Client: The site on this bacterial CxxH/CxxC protein features a helical tyrosine, with several loops of an antibody Fv gathered around it.

The target sequence is MEVDNMNEYEREMEIIALLSNIDDNYTYVNCDKDVVEHSCEKTNEQRQIKLIEVEYFKDAGLKVDKANFCDECKQVFVYKP

The starting Fv is VH: QVQLQESGPGLVKPSETLSLTCTVSGFSVSSYYWHWVRQAPGKGLEWLGVISSDGYKHYNTPFTSRLTISVDTSKNQFSLKLSSVTAADTAVYYCARDESFLFDHWGQGTLVTVSS VL: EIVLTQSPDFQSVTPKEKVTITCRASQSVGKAVHWYQQKPDQSPKLLIKHASTLESGIPSRFSGSGSGTDFTLTINSLEAEDAATYYCQQTYTKPFTFGQGTKLEIK

Folding the sequences together gives this model.
Amino acid sequence: MEVDNMNEYEREMEIIALLSNIDDNYTYVNCDKDVVEHSCEKTNEQRQIKLIEVEYFKDAGLKVDKANFCDECKQVFVYKP
Amino acid sequence: QVQLQESGPGLVKPSETLSLTCTVSGFSVSSYYWHWVRQAPGKGLEWLGVISSDGYKHYNTPFTSRLTISVDTSKNQFSLKLSSVTAADTAVYYCARDESFLFDHWGQGTLVTVSS
Amino acid sequence: EIVLTQSPDFQSVTPKEKVTITCRASQSVGKAVHWYQQKPDQSPKLLIKHASTLESGIPSRFSGSGSGTDFTLTINSLEAEDAATYYCQQTYTKPFTFGQGTKLEIK
Repeated sequence: MEVDNMNEYEREMEIIALLSNIDDNYTYVNCDKDVVEHSCEKTNEQRQIKLIEVEYFKDAGLKVDKANFCDECKQVFVYKP
Repeated sequence: QVQLQESGPGLVKPSETLSLTCTVSGFSVSSYYWHWVRQAPGKGLEWLGVISSDGYKHYNTPFTSRLTISVDTSKNQFSLKLSSVTAADTAVYYCARDESFLFDHWGQGTLVTVSS
Repeated sequence: EIVLTQSPDFQSVTPKEKVTITCRASQSVGKAVHWYQQKPDQSPKLLIKHASTLESGIPSRFSGSGSGTDFTLTINSLEAEDAATYYCQQTYTKPFTFGQGTKLEIK
């Protein structure tokens, strides 16, 4: 069960904040429906994480255009084709 | 190409309401988030608030009781009303487009003077 | 509220010299700091996004760095048209805040 009470604007803001602290806490995914099936170890539940559009440029040329995170464990998922 | 232009009275009396409109052209007001920012003469930039046409809005804390930001999609505009103004509200007022938290387009600004 | 403190408030500089402006946040903001240039009687113009990424169309003499609480804007070889006031901004959390500004003038 995914419950997202955060407005999309505020969620994009937190995605960028998390990515900006980055190097070690995100997972690259490639999914056709922009939905990630995530086995969250903090809750021991399968969660669905819908990627949303963002625009973020990391150093060394990495561009992030779709991402989201699990509210419980804060694992970040970044779309990579 | 995106263009923003502020319009409204340049002189407002103390205790009255300051009212400004930002007209957007080249892009739909429904597509992004929009901000008001002001700058008192000789001072720095102060963020006032954000709005989107889908109902999201947030005002900077000191202004929550006096500030209203609204969107008119039929005119492709968004607006600012600031009630109970004093001389401290004298400033250049800017509207700005938000692209992923980056204010990449600004209006040219309009000076509003609060004076009796 | 996150306070951004810039240094210096004002600097008079010679063309071709390197200029460094700092911005310190009152708490960590990750890399959610952006830099704007404002020339007299003009609106602000975005220069640097996410601490270090140059905005399209901005000359390469501008660069930015930093993460957490300490950020810098660097102009590596100052040009006359760079005389302006520079602002850092954080968008880590609302309310969005700006530094007080750094005014650069040409000697």

How does the antibody meet that tyrosine?

Consultant: The structures and outcomes here are all computed, so treat them as likely but unmeasured. I mark the heavy and light chains H: and L:, numbered sequentially along each, and leave target residues unprefixed.

The tyrosine is Y9. It hydrogen-bonds with H:H35 and H:D98 and lies against the rings of H:Y33, H:Y56, H:F101 and L:F96. Nearby, E10 forms a salt bridge with L:K94.

Client: Could H:F101->L cost the binder some of its grip on the target?

Consultant: Yes, the predicted grip loosens sharply. In CDR-H3, H:F101 rests against Y9, E12, M13 and I16, along one face of the helix. With leucine, no reliable binding arrangement emerges. Leucine is hydrophobic too, but probably cannot cover that face as a flat ring does. The start remains the running best.

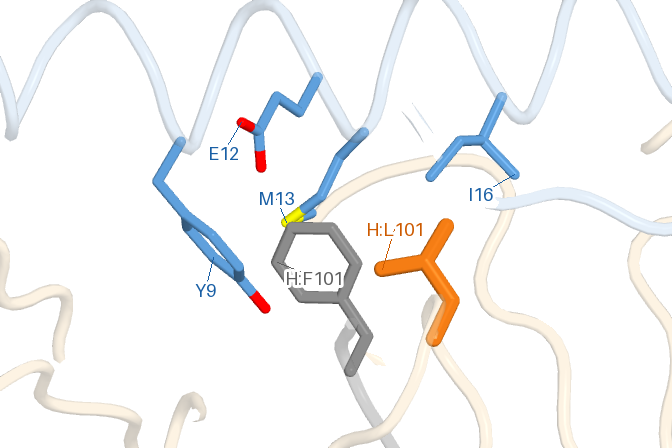
H:F101->L, with the old side chain in gray, the new in orange, and target residues Y9, E12, M13 and I16 in blue. Dashes in these pictures mark polar contacts in a single prediction; the description keeps to bonds found in a majority of the models.

Client: Judge the L:T93->K design: does binding drop?

Consultant: Yes, predicted binding drops steeply. This CDR-L3 threonine only grazes M13, and the lysine design cannot be placed with confidence. So slight a contact does not explain so large a loss.

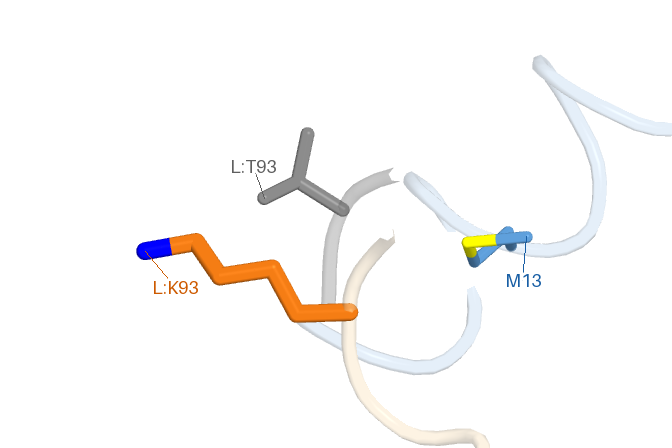
L:T93->K beside target M13.

Client: Does H:F101->R represent an improvement?

Consultant: No, a large predicted regression. The ring's packing along the helix gives way to an uncertain complex. A flexible, charged arginine is presumably a poor partner for the nonpolar M13 and I16, even with E12 nearby.

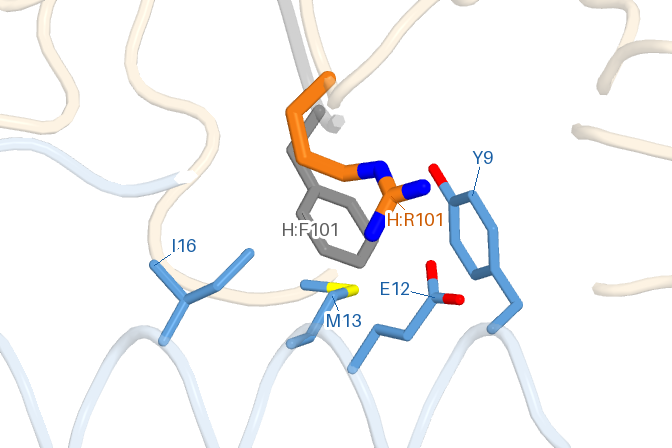
H:F101->R with target Y9, E12, M13 and I16.

Client: Suppose I say H:S100->N would impair recognition. True?

Consultant: True, recognition is expected to suffer badly. The CDR-H3 serine hydrogen-bonds to E12, whereas the asparagine design has no dependable fit. An amide can also donate hydrogen bonds, so the trouble may lie in its geometry.

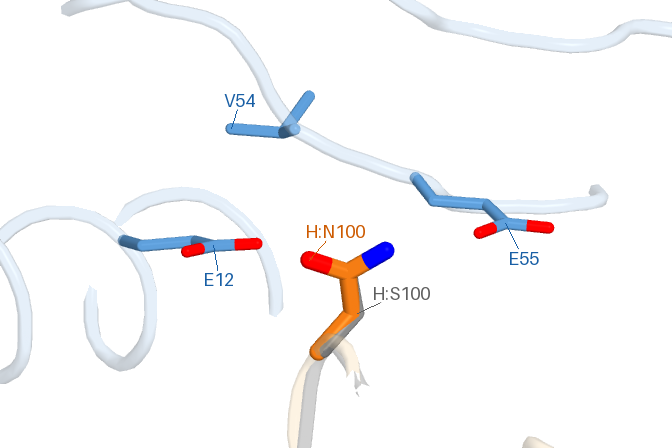
H:S100->N laid onto the earlier design's pose, near target E12, V54 and E55.

Client: Would H:F101->Y be a step backward?

Consultant: Yes, modelled binding worsens greatly, and the antibody's placement becomes unclear. Tyrosine keeps the ring that lies on the helix and adds only a hydroxyl. That group may lack room, or be buried without a hydrogen-bond partner.

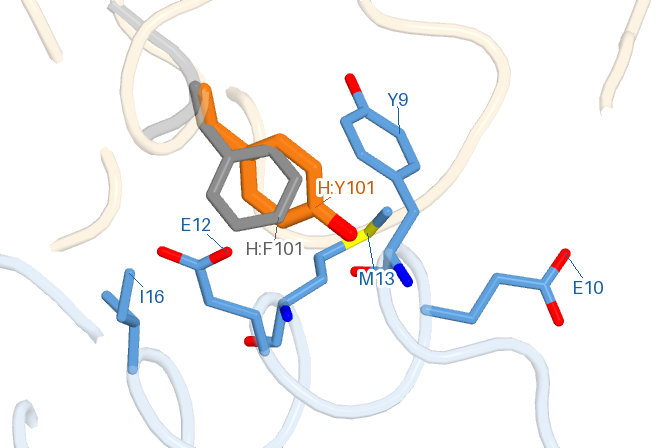
H:F101->Y overlaid on the earlier pose, with target Y9, E10, E12, M13 and I16.

Client: Does H:Y33->N leave affinity intact?

Consultant: No, predicted affinity falls a long way. H:Y33 in CDR-H1 forms part of the wall around Y9, and with asparagine the complex is poorly defined. A short polar side chain probably cannot replace that broad surface.

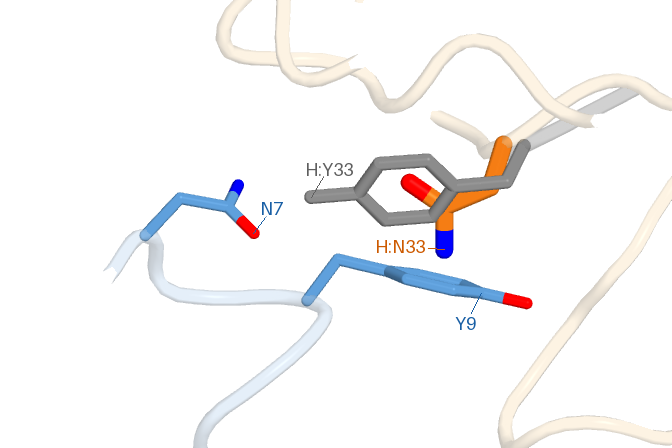
H:Y33->N near target N7 and Y9.

Client: Could L:G30->Y weaken the binder's hold?

Consultant: Yes, the computed hold is much weaker. This CDR-L1 glycine just brushes S20, and the tyrosine design finds no convincing position. The bulky ring may crowd the interface, or the loop may need glycine's backbone freedom, but the contacts do not settle it.

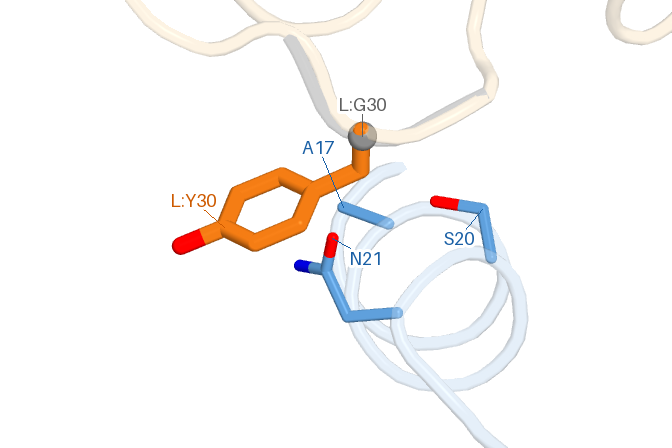
L:G30->Y overlaid on the earlier pose, with target A17, S20 and N21.

Client: What about H:Y33->I: does binding drop?

Consultant: Yes, it drops heavily in the prediction, with no trustworthy arrangement to replace the packing against Y9. Since both a polar and a hydrophobic substitute lose, I infer that the size and flat shape of tyrosine matter here.

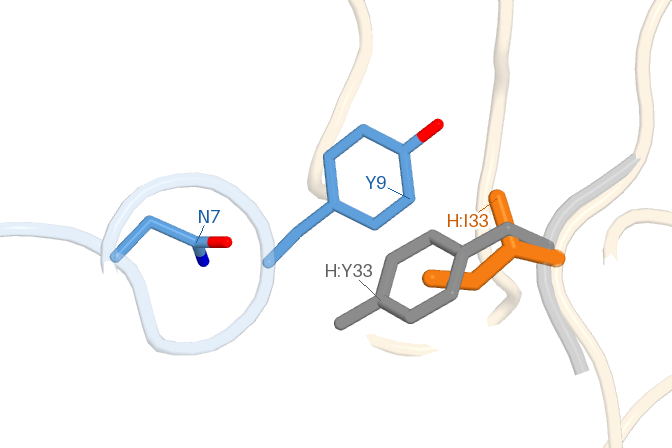
H:Y33->I overlaid on the earlier pose, beside target N7 and Y9.

Client: Is H:E99->D an improvement in binding?

Consultant: No, a severe predicted regression. H:E99 has no consistent contact with the target, yet shortening it while keeping its charge leaves the binding mode unresolved. The contacts offer no explanation, though an effect on the shape of CDR-H3 is possible.

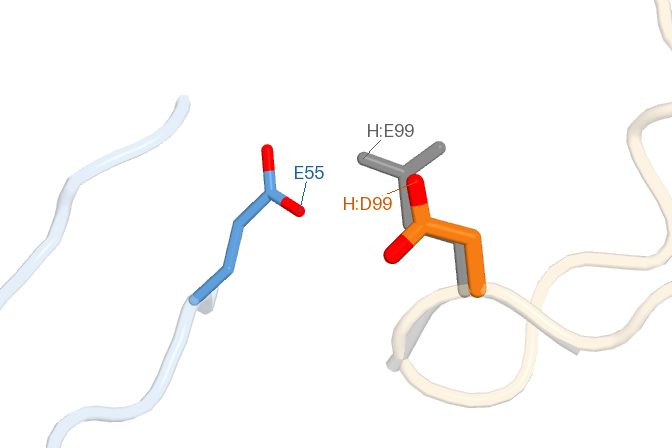
H:E99->D with target E55.

Client: H:F101->W would impair recognition: true or false?

Consultant: True, predicted recognition is greatly impaired, and no clear complex emerges. The double ring is probably too large for the space against Y9, E12, M13 and I16. Taken with leucine, arginine and tyrosine, this suggests a close fit to phenylalanine.

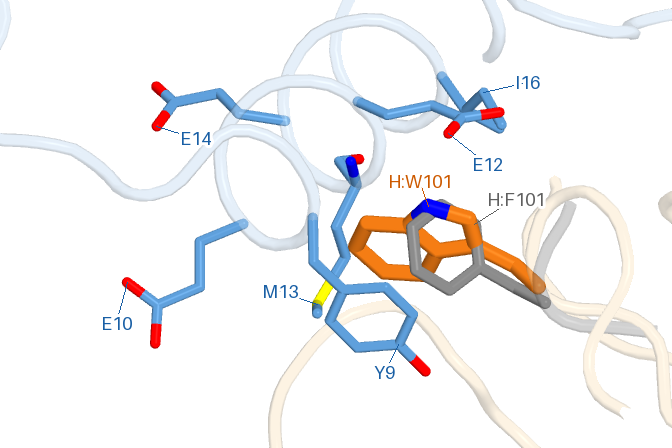
H:F101->W overlaid on the earlier pose, among target residues including Y9, E12, M13 and I16.

Client: Would H:Y56->L set this binder back?

Consultant: Yes, binding is expected to be far worse. H:Y56 in CDR-H2 lies against N7, Y9 and E10 and hydrogen-bonds to E10. The leucine design has no settled orientation, plausibly because it gives up both the ring surface and the hydroxyl.

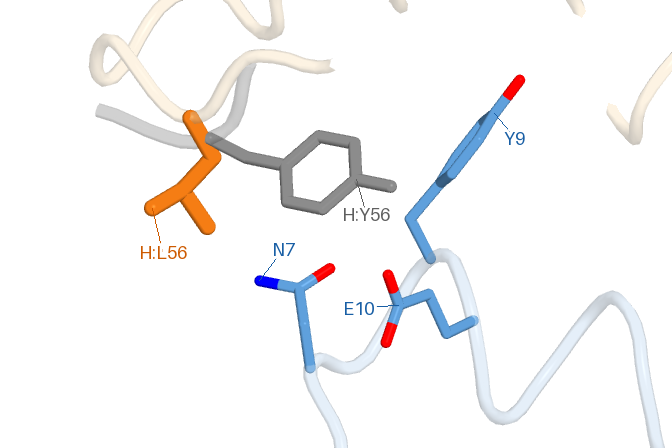
H:Y56->L overlaid on the earlier pose, with target N7, Y9 and E10.

Client: Does affinity survive H:H35->Y intact?

Consultant: No, computed affinity plunges. The CDR-H1 histidine hydrogen-bonds to Y9, while the tyrosine design yields no reliable contacts. The longer side chain probably overshoots that bond and crowds Y9. The running best is still the start.

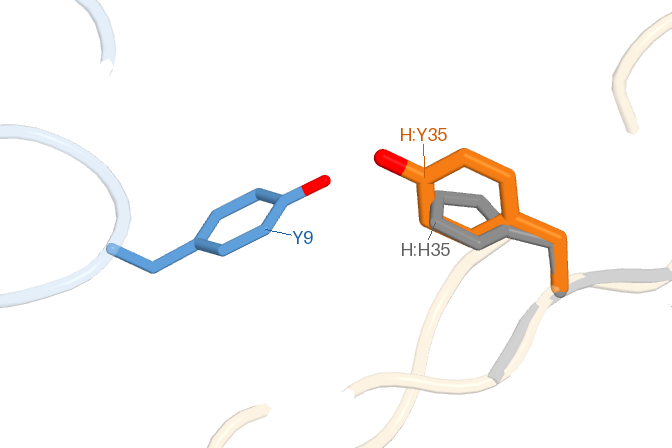
H:H35->Y overlaid on the earlier pose, beside target Y9.

Client: Could H:S100->H cost the binder some grip?

Consultant: No, the predicted grip tightens. Histidine keeps serine's hydrogen bond to E12 and adds packing against E12 and the loop residues E53, V54 and E55. Its ring seems to span the gap between helix and loop while holding a polar nitrogen in place, which asparagine's smaller amide may not manage. This design becomes the running best.

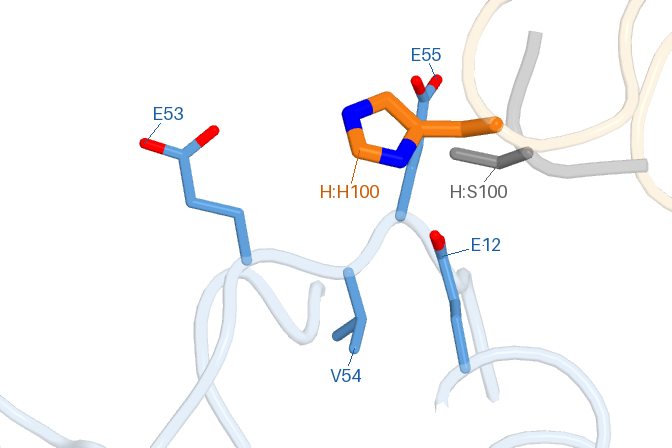
H:S100->H with target E12, E53, V54 and E55.

Client: Judge L:A32->V, added to that design: does binding drop?

Consultant: No, predicted binding climbs. Alanine at this CDR-L1 position makes no lasting contact, but valine reaches I16, probably filling a small hydrophobic gap. Elsewhere, L:H50 gains a hydrogen bond to the backbone of F57, which may also contribute. The running best now carries both mutations.

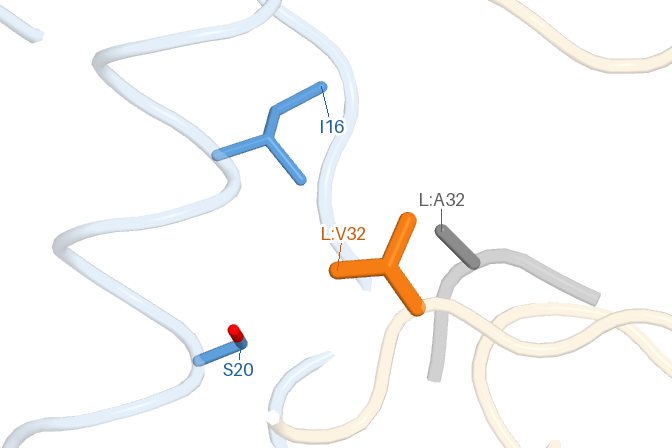
L:A32->V near target I16 and S20.

Client: Does adding H:D98->S improve on the running best?

Consultant: No, it is a major predicted regression. H:D98 in CDR-H3 both touches Y9 and hydrogen-bonds to it, and with serine the antibody's position is in doubt. Serine is shorter and uncharged, so it probably cannot stand in for the carboxylate. The mutation is not kept.

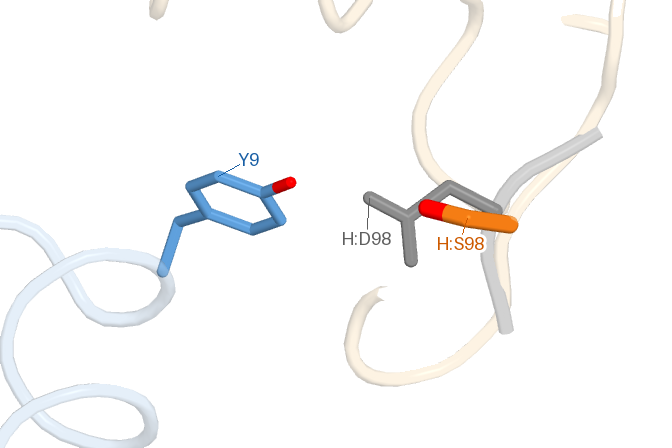
H:D98->S overlaid on the earlier pose, beside target Y9.

Client: Which design ranks highest overall?

Consultant: H:S100->H + L:A32->V, which is predicted to bind far better than the start and has a confidently modelled interface.

Its sequence is VH: QVQLQESGPGLVKPSETLSLTCTVSGFSVSSYYWHWVRQAPGKGLEWLGVISSDGYKHYNTPFTSRLTISVDTSKNQFSLKLSSVTAADTAVYYCARDEHFLFDHWGQGTLVTVSS VL: EIVLTQSPDFQSVTPKEKVTITCRASQSVGKVVHWYQQKPDQSPKLLIKHASTLESGIPSRFSGSGSGTDFTLTINSLEAEDAATYYCQQTYTKPFTFGQGTKLEIK

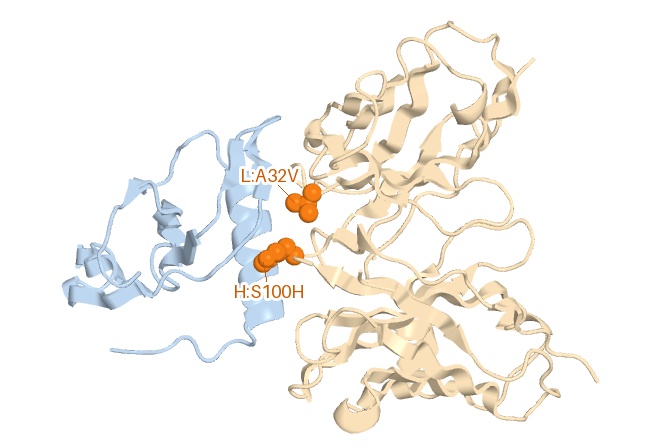
The whole final complex, with the target in pale blue, the binder in pale orange, and H:S100->H + L:A32->V as orange spheres.

Client: So what does this target want from a binder?

Consultant: The predictions favor a close enclosure of Y9, with tyrosines at H:33 and H:56 for packing, and H:H35 and H:D98 as hydrogen-bond partners. H:V50 and L:F96 complete it in the best design. Along the helix, they favor phenylalanine at H:101 against M13 and I16, and the compact hydrophobic valine at L:32 against I16. At H:100 they favor histidine, a polar ring that bonds to E12 while reaching V54 and E55.

The light chain also supplies salt bridges from L:K94 to E10 and L:K31 to D59, a hydrogen bond from L:Y92 to N21, and packing around F57 from L:K49, L:H50 and L:T53, though no mutation tests these individually.

The predictions argue against removing the rings around Y9, enlarging H:H35, shortening H:D98, putting asparagine at H:100, or replacing H:F101 even with another aromatic. They also favor keeping L:G30, L:T93 and H:E99, where the substitutions tried are costly despite little or no direct contact with the target.